# Side-chain changes in a minibinder against a cobalamin biosynthesis protein

The target is a cobalamin biosynthesis protein from Clostridiaceae, or possibly one domain of it. Its binding site brings together both ends of the chain, nearby strands and loops, and the tips of several helices.

Target sequence: MPKILILGIGCRKNTSVTAIKDGVTRVLKEHNISSLAIAGCASIDLKKEEKGLCEFARDTGVPFYTYPAEILAGIQGDFTSSSFVKQITGVDNVCERAALCCVKELGGGKLIIKKEAAAGVTVAAAVLDWKVMI

Starting binder sequence: MEFDDLKFLKKALKIASDESKSFEEKQKNVLKQHEKDAEEFIEKLKKKGISEEKIKKVRKQLARMRKFLRKMTKQPKEFKAWLKRMIKEIKLAQ

Predicted starting complex, target first:
Amino acid sequence: MPKILILGIGCRKNTSVTAIKDGVTRVLKEHNISSLAIAGCASIDLKKEEKGLCEFARDTGVPFYTYPAEILAGIQGDFTSSSFVKQITGVDNVCERAALCCVKELGGGKLIIKKEAAAGVTVAAAVLDWKVMI
Amino acid sequence: MEFDDLKFLKKALKIASDESKSFEEKQKNVLKQHEKDAEEFIEKLKKKGISEEKIKKVRKQLARMRKFLRKMTKQPKEFKAWLKRMIKEIKLAQ
């Protein structure tokens, strides 16, 4: 059974679908993961109307999930952090938090790709707990 | 022994592609099909003497799969596309 992958994507306002696709392609290639494994993408509520993300989800044929900032801030996990980035942005690691939040709501899962920057976007990935193990 | 994901996914795609059924009927029938395949698999494990402790764990894993299916079937276009991608990926690995 292939991986069932949820992408967490962070991007600036008006980031093109081309940049998002390029960033996703680069990250998945580095990790030897097929784009066929993508089952959804996730971000923060502030990005729910971001055209590039909506177009990416539509073109990929997957749901686009978004979550309130307070939910993402409170989710438990081992997230990439930087004291410098926290000082500058005030909000860290939306992509990791959104990916993990999504797989937990879908039935359980874990991060397998920590935040990576590519083509002007940030990408993280979580896998759903699907496999039956004896 | 493994749960036969490819067999289930093919049945699910057939159900999801039946244009004579409503959205609600397709969703219900996908979940019922997984329940049927899951019980068939559990019965095979029992016949092989797998412990009740391990069977309880397997039932929990199968219930998580139905939780995902319950959510994904609410988005029928995306669910059908996902089924096609998963089947394609499994066949490419064979």
């Amino acid at each position: 059974m292939p991986k069932i992958l949820i992408l967490g994507i962070g991007c600036r306002k008006n980031t093109s679908v081309t940049a998002i696709k390029d960033g996703v392609t680069r990250v998945l290639k580095e990790h030897n993961i097929s784009s066929l494994a993508i089952a959804g993408c996730a971000s923060i509520d502030l990005k729910k109307e971001e055209k590039g993300l909506c177009e990416f989800a539509r073109d990929t044929g997957v749901p686009f999930y978004t979550y309130p900032a307070e939910i993402l801030a409170g989710i438990q996990g081992d997230f990439t952090s930087s004291s410098f980035v926290k000082q500058i942005t005030g909000v860290d690691n939306v992509c990791e938090r959104a990916a993990l939040c999504c797989v937990k709501e879908l039935g359980g899962g874990k991060l397998i790709i920590k935040k990576e920057a590519a083509a002007g976007v940030t990408v993280a990935a979580a896998v759903l707990d699907w496999k039956v193990m004896i | 022994m493994e749960f036969d994901d490819l067999k289930f996914l093919k049945k699910a795609l057939k159900i999801a592609s039946d244009e004579s059924k409503s959205f609600e009927e397709k969703q219900k029938n996908v979940l019922k099909q997984h329940e049927k395949d899951a019980e068939e698999f559990i019965e095979k494990l029992k016949k092989k003497g797998i412990s009740e402790e391990k069977i309880k764990k397997v039932r929990k894993q199968l219930a998580r799969m139905r939780k995902f299916l319950r959510k994904m079937t609410k988005q029928p276009k995306e669910f059908k596309a996902w089924l096609k991608r998963m089947i394609k990926e499994i066949k490419l690995a064979q």

The 94-residue binder had four helices. Its N-terminal segment and helices 2 and 3 met the target's tail (W130 to I134), while helices 3 and 4 extended toward target L106, P63, L36 and P2.

All structures and outcomes came from computation, and none was measured. Each round mutated the binder and compared it with the best design so far, called the parent sequence.

## Round 1: M65→A

Binder M65, in helix 3, rested against target W130. Shortening it to alanine made the design far inferior by the score.

A65 still reached W130, but a methyl group probably covered much less of the ring. Elsewhere, the binder's N-terminus gained contacts with the target's tail, while contacts with target M1 and V132 were lost. The starting sequence was retained.

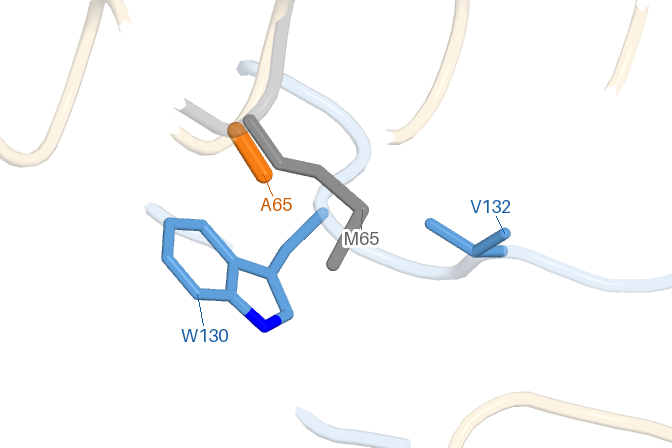
M65→A beside target W130 and V132, with the old side chain gray, the new one orange and target residues blue. These views use one predicted model apiece and draw its polar contacts as dashes; the description keeps to bonds found in a majority of the models.

## Round 2: K88→M

In helix 4, binder K88 lay against target L36. The methionine variant was far inferior by the score and was dropped.

M88 kept that contact, and the N-terminus gained the same contacts as in round 1, but helix 3 lost some with target G107, V132 and M133. Lysine may suit the position by offering both a hydrocarbon stem and a water-facing charge, although the local contacts did not explain so large a decline.

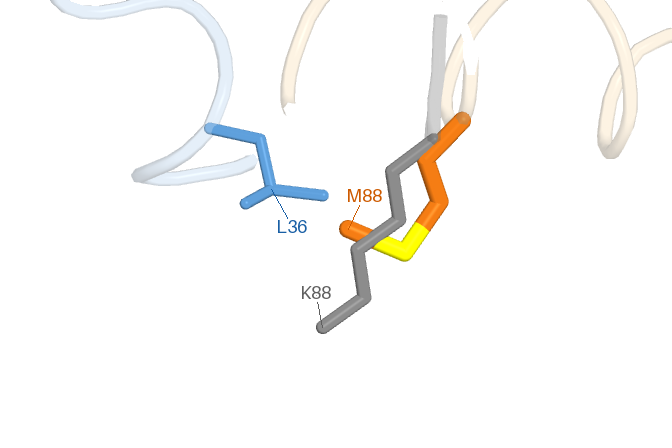
K88→M next to target L36.

## Round 3: E89→Q

Binder E89, also in helix 4, touched target P2 and L36 and hydrogen-bonded to S34. By the score, glutamine was superior, and the variant became the parent sequence.

Q89 kept P2 and L36, added target A37, and exchanged the S34 bond for one to the backbone of target K3. A neutral amide can donate hydrogen bonds and is easier to bury than a carboxylate, which may explain the gain. The N-terminal contacts appeared again, but they had also accompanied two inferior designs.

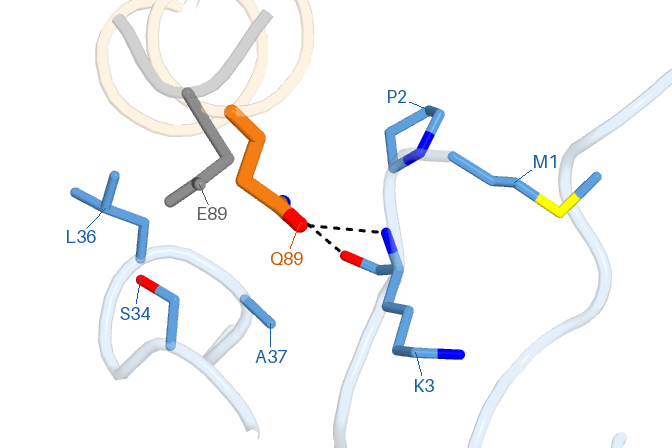
E89→Q among target P2, K3, S34, L36 and A37.

## Round 4: Q61→E

Binder Q61, in helix 3, sat against target V132. Glutamate left the score essentially unchanged, so the parent sequence stayed.

E61 made the same contact, suggesting that the shared side-chain stem mattered more here than the charge at its tip.

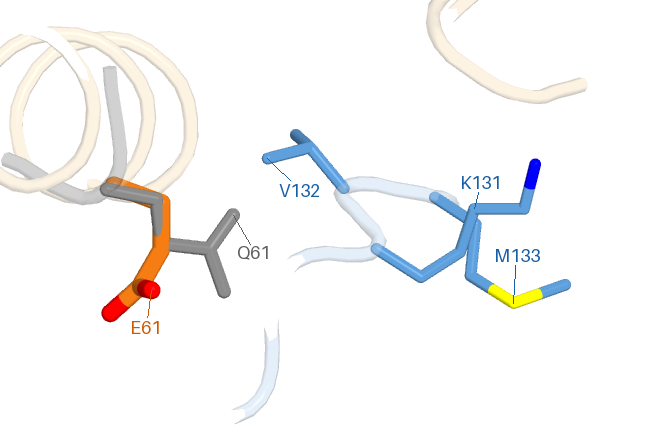
Q61→E alongside target K131, V132 and M133.

## Round 5: F23→D, Q75→F and M86→R

Binder F23, in helix 2, had no consistent target contact. Q75, in the loop after helix 3, touched target P63, and M86, in helix 4, touched target P2, I4 and W130. The triple mutant proved superior by the score and became the parent sequence.

D23 likewise made no lasting contact. F75 spanned target P63 and Y65, while R86 kept I4 and hydrogen-bonded to the P2 backbone. Aromatic packing and the new bond were both plausible contributors, but no single mutation could be credited.

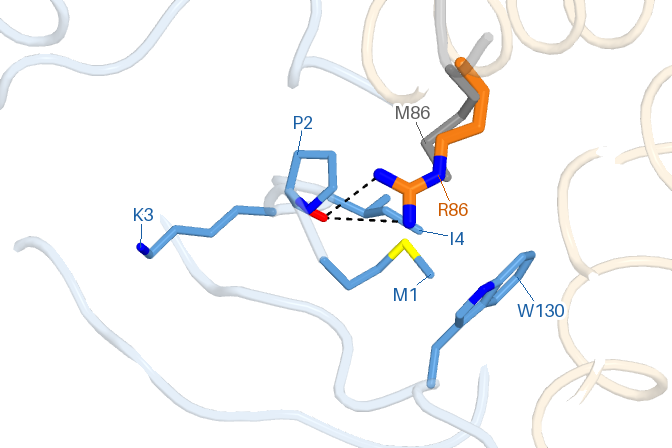
M86→R near target P2, I4 and W130.

## Round 6: E78→I

Early in helix 4, binder E78 lay along target G61, V62 and P63. Isoleucine was inferior by the score and was not kept.

I78 touched the same three residues, but binder F75 lost target Y65, and binder R85 lost its bond to the target I38 backbone. A rigid, branched, nonpolar side chain may have fitted this loop less well than a flexible polar one, disturbing its neighbors.

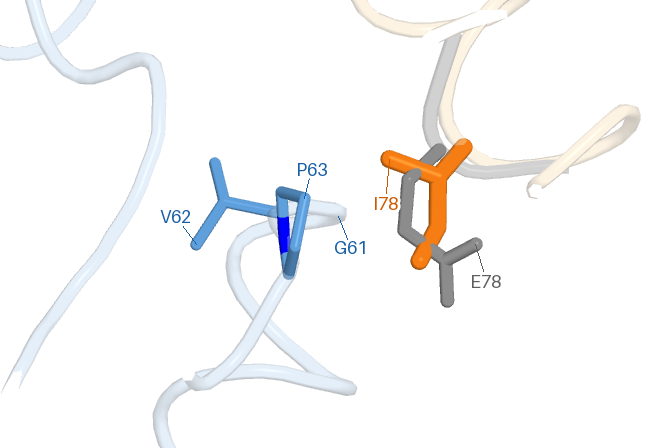
E78→I against target G61, V62 and P63.

## Round 7: F3→M, L62→Y and F75→V

Binder F3 and L62, the latter in helix 3, both pressed on target V132, with F3 also forming a backbone-to-backbone hydrogen bond to it. F75 covered target P63 and Y65. Together, the mutations gave a design far inferior by the score, which was discarded.

The binder adopted a different pose, in which M3 and Y62 had no stable target contacts and V75 met target I71. Altering two separate hydrophobic patches at once probably undermined the original placement, though the individual effects could not be separated.

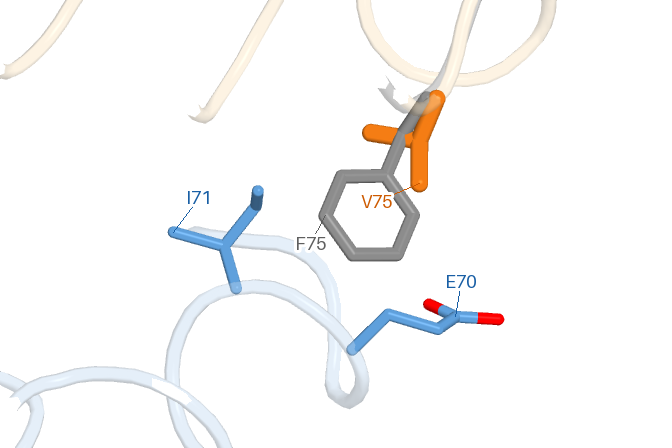
F75→V near target E70 and I71, with the old binder laid onto the new pose.

## Round 8: F75→H

Binder F75 bridged target P63 and Y65. Histidine was comparable by the score, leaving the parent sequence in place.

H75 retained only P63. The Y65 contact therefore seemed dispensable, at least with a ring still against the proline.

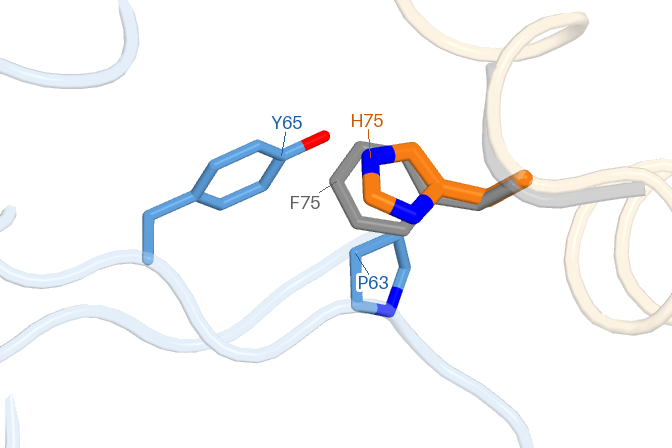
F75→H beside target P63 and Y65.

## Round 9: R64→A

Binder R64, in helix 3, touched target G107 and hydrogen-bonded to the backbones of G107 and D129. The score hardly moved with alanine, which was not adopted.

A64 contacted target G107 and W130 without either bond. Exposed hydrogen bonds compete with water, so arginine's may have contributed little.

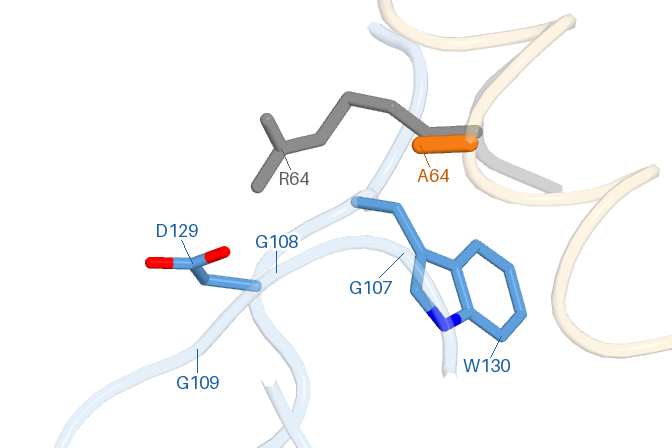
R64→A near target G107, D129 and W130.

## Round 10: F75→Y

The ring of binder F75 lay on target P63 and Y65. With tyrosine, the design was level with the parent sequence by the score and did not replace it.

Y75 preserved both contacts, so the added hydroxyl was apparently accommodated without benefit.

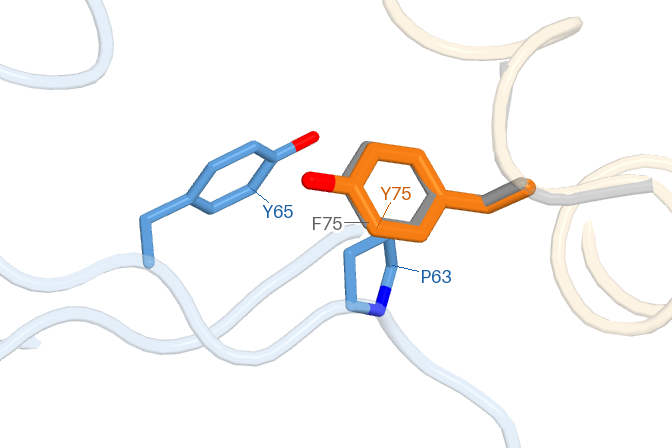
F75→Y against target P63 and Y65.

## Round 11: R64→S and F68→W

Binder R64 bonded to the target backbone at G107 and D129, while F68, further along helix 3, nestled among target L106, L128 and W130. This pair was far inferior by the score and was set aside.

S64 only grazed target L106 and G107, and W68 kept L106 and W130 but lost L128. Since alanine had been tolerated at 64, a poor fit of the larger ring at 68 was the likelier cause, although neither mutation was tested alone.

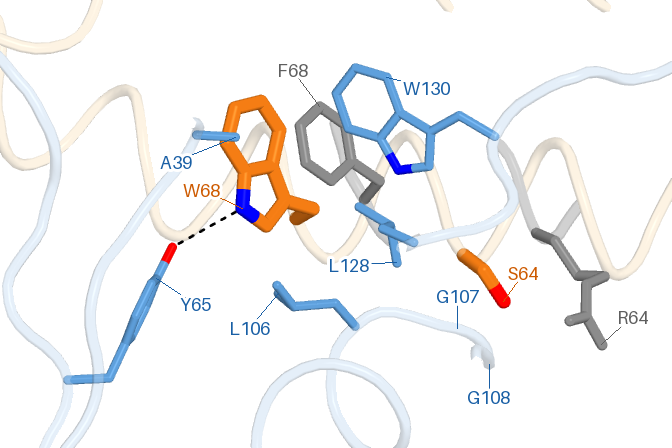
F68→W and R64→S among target L106, G107, L128 and W130.

## Round 12: R86→Q and Q89→W

Binder R86 touched target I4 and bonded to the P2 backbone. Q89 touched target P2 and L36 and bonded to the K3 backbone. By the score, the double mutant was far inferior, and the parent sequence stood.

Q86 touched P2 and bonded to the backbones of target K3 and L36, while W89 spread over target P2, K3, S34, L36 and A37. Binder F68 lost target L128, and binder R85 lost a bond to target G61. Despite its broad contact, tryptophan may have crowded helix 4, but the change at 86 could also have been responsible.

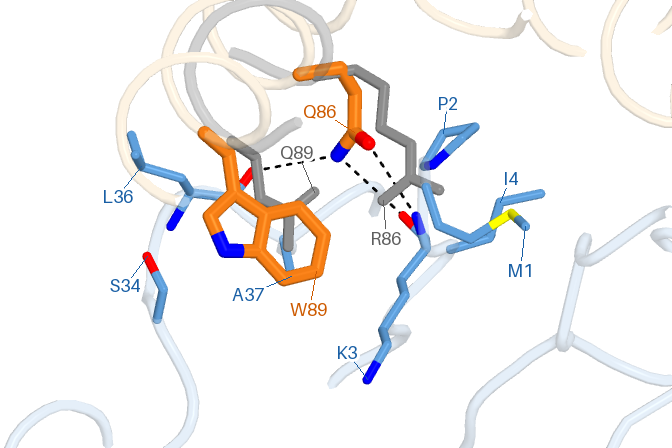
Q89→W and R86→Q near target P2, K3, S34, L36 and A37.

## Round 13: L45→V, E53→K and R86→M

Binder L45, in helix 2, touched target I134, whereas E53, in helix 3, had no persistent contact. R86 engaged target I4 and the P2 backbone. The combination made no appreciable difference to the score and was not carried forward.

V45 still reached I134, K53 had no regular partner, and M86 regained its packing with target P2, I4 and W130. Unless the mutations offset one another, arginine at 86 was probably not essential to the gain in round 5.

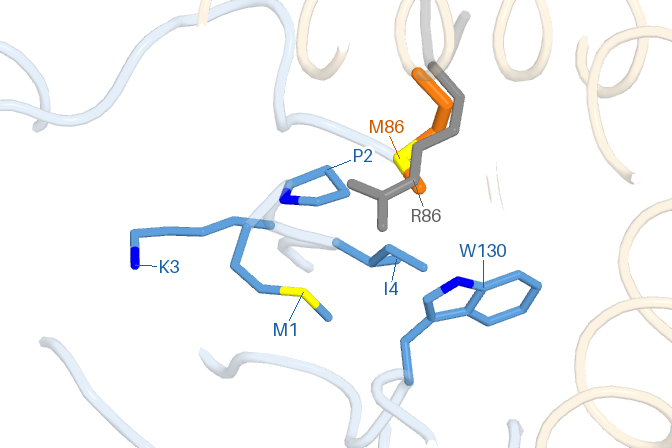
R86→M beside target P2, I4 and W130.

## Round 14: R64→K

Binder R64 reached the backbones of target G107 and D129. Lysine was equivalent by the score, and arginine was retained.

K64 merely brushed target L106, G107 and W130. As with alanine, losing the hydrogen bonds appeared to cost little.

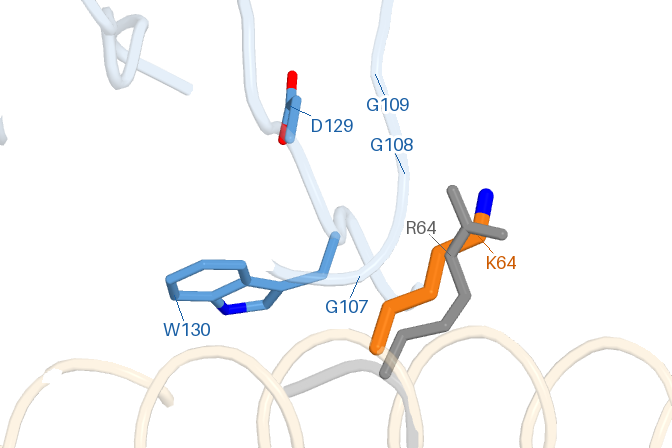
R64→K near target G107, D129 and W130.

## Round 15: I50→Y

In the loop between helices 2 and 3, binder I50 touched target I134. Tyrosine performed about equally by the score and was not kept.

Y50 maintained the contact, and binder K54 joined it. The target's last residue probably left room for a larger neighbor without rewarding the bulk.

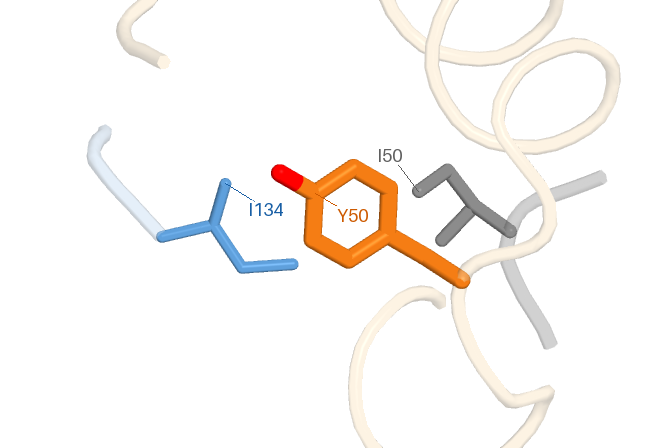
I50→Y next to target I134.

## Round 16: F75→W and E78→Q

Binder F75 covered target P63 and Y65, and E78 ran along target G61 to P63. The score was much the same for the double mutant, so the parent sequence remained.

W75 and Q78 reproduced those contacts. Taken with round 6, this suggested that position 78 needed glutamate's shape or polarity more than its charge.

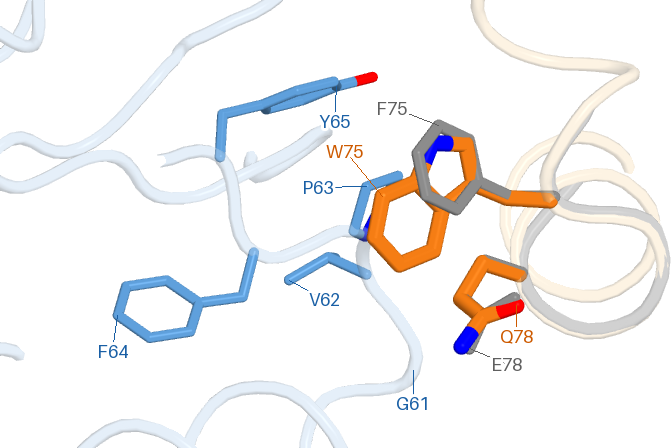
E78→Q and F75→W along target G61, V62, P63 and Y65.

## Round 17: Q61→N

Binder Q61 leaned on target V132. Asparagine was neither superior nor inferior by the score and was not adopted.

The shorter N61 turned to target K131, touching it and bonding to its backbone. That interaction may have compensated for the lost V132 contact.

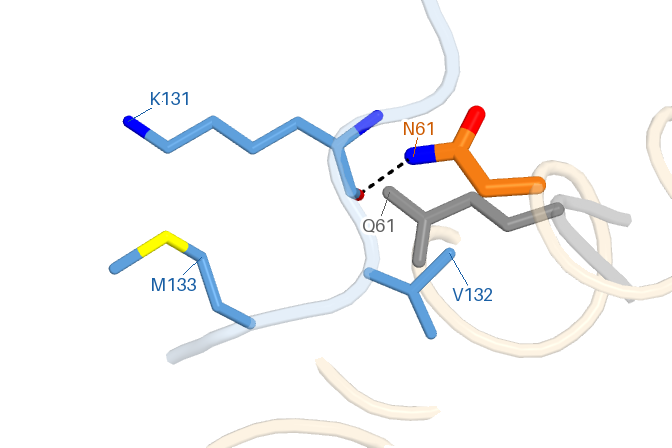
Q61→N alongside target K131, V132 and M133.

## Round 18: K67→H and W82→F

Binder K67, in helix 3, touched target G107, and W82, in helix 4, touched target A39. The resulting design was superior by the score and became the parent sequence.

H67 lay against target L106 and bonded to the E105 backbone. F82 reached target I4 and W130 as well as A39, and binder D5 gained a hydrogen bond to W130. The smaller ring may have seated better while histidine secured the edge, but their contributions were not isolated.

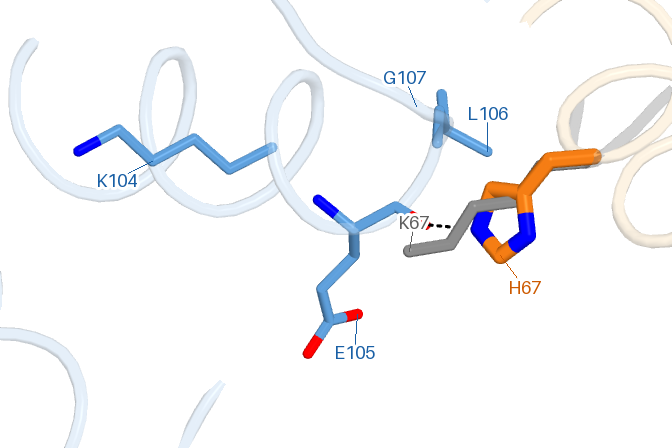
K67→H near target E105, L106 and G107.

## The best design

The round 18 design was the best overall and far superior to the start by the score. It carried F23→D, K67→H, Q75→F, W82→F, M86→R and E89→Q, and its interface was predicted with confidence.

Final binder sequence: MEFDDLKFLKKALKIASDESKSDEEKQKNVLKQHEKDAEEFIEKLKKKGISEEKIKKVRKQLARMRHFLRKMTKFPKEFKAFLKRRIKQIKLAQ

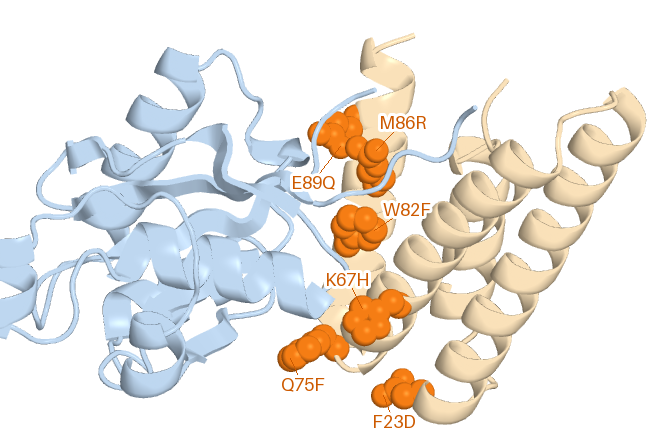
The whole final complex, with the target pale blue, the binder pale orange and side chains that differ from the start as orange spheres.

## What the predictions favor

The predictions favored well-fitted hydrophobic side chains around target W130: methionine rather than alanine at binder position 65, and phenylalanine at 68 and 82, though the latter two were tested only alongside other mutations. Binder F3, F41 and L62 surrounded target V132, and a ring at 75 covered target P63, with phenylalanine, histidine, tyrosine and tryptophan all tolerated.

Polar residues suited the rim. The favored binder had glutamine at 89 by the target's N-terminus, lysine at 88 against target L36, and glutamate or glutamine at 78 along target G61 to P63. H67 and R85 bonded to the target backbone, while positions 50, 61, 64 and probably 86 allowed some variation.

The predictions argued against shrinking M65, making 78 or 88 nonpolar, or altering the V132 and P63 patches together. Tryptophan at 68 or 89 also warranted caution, since each appeared only in a far inferior double mutant.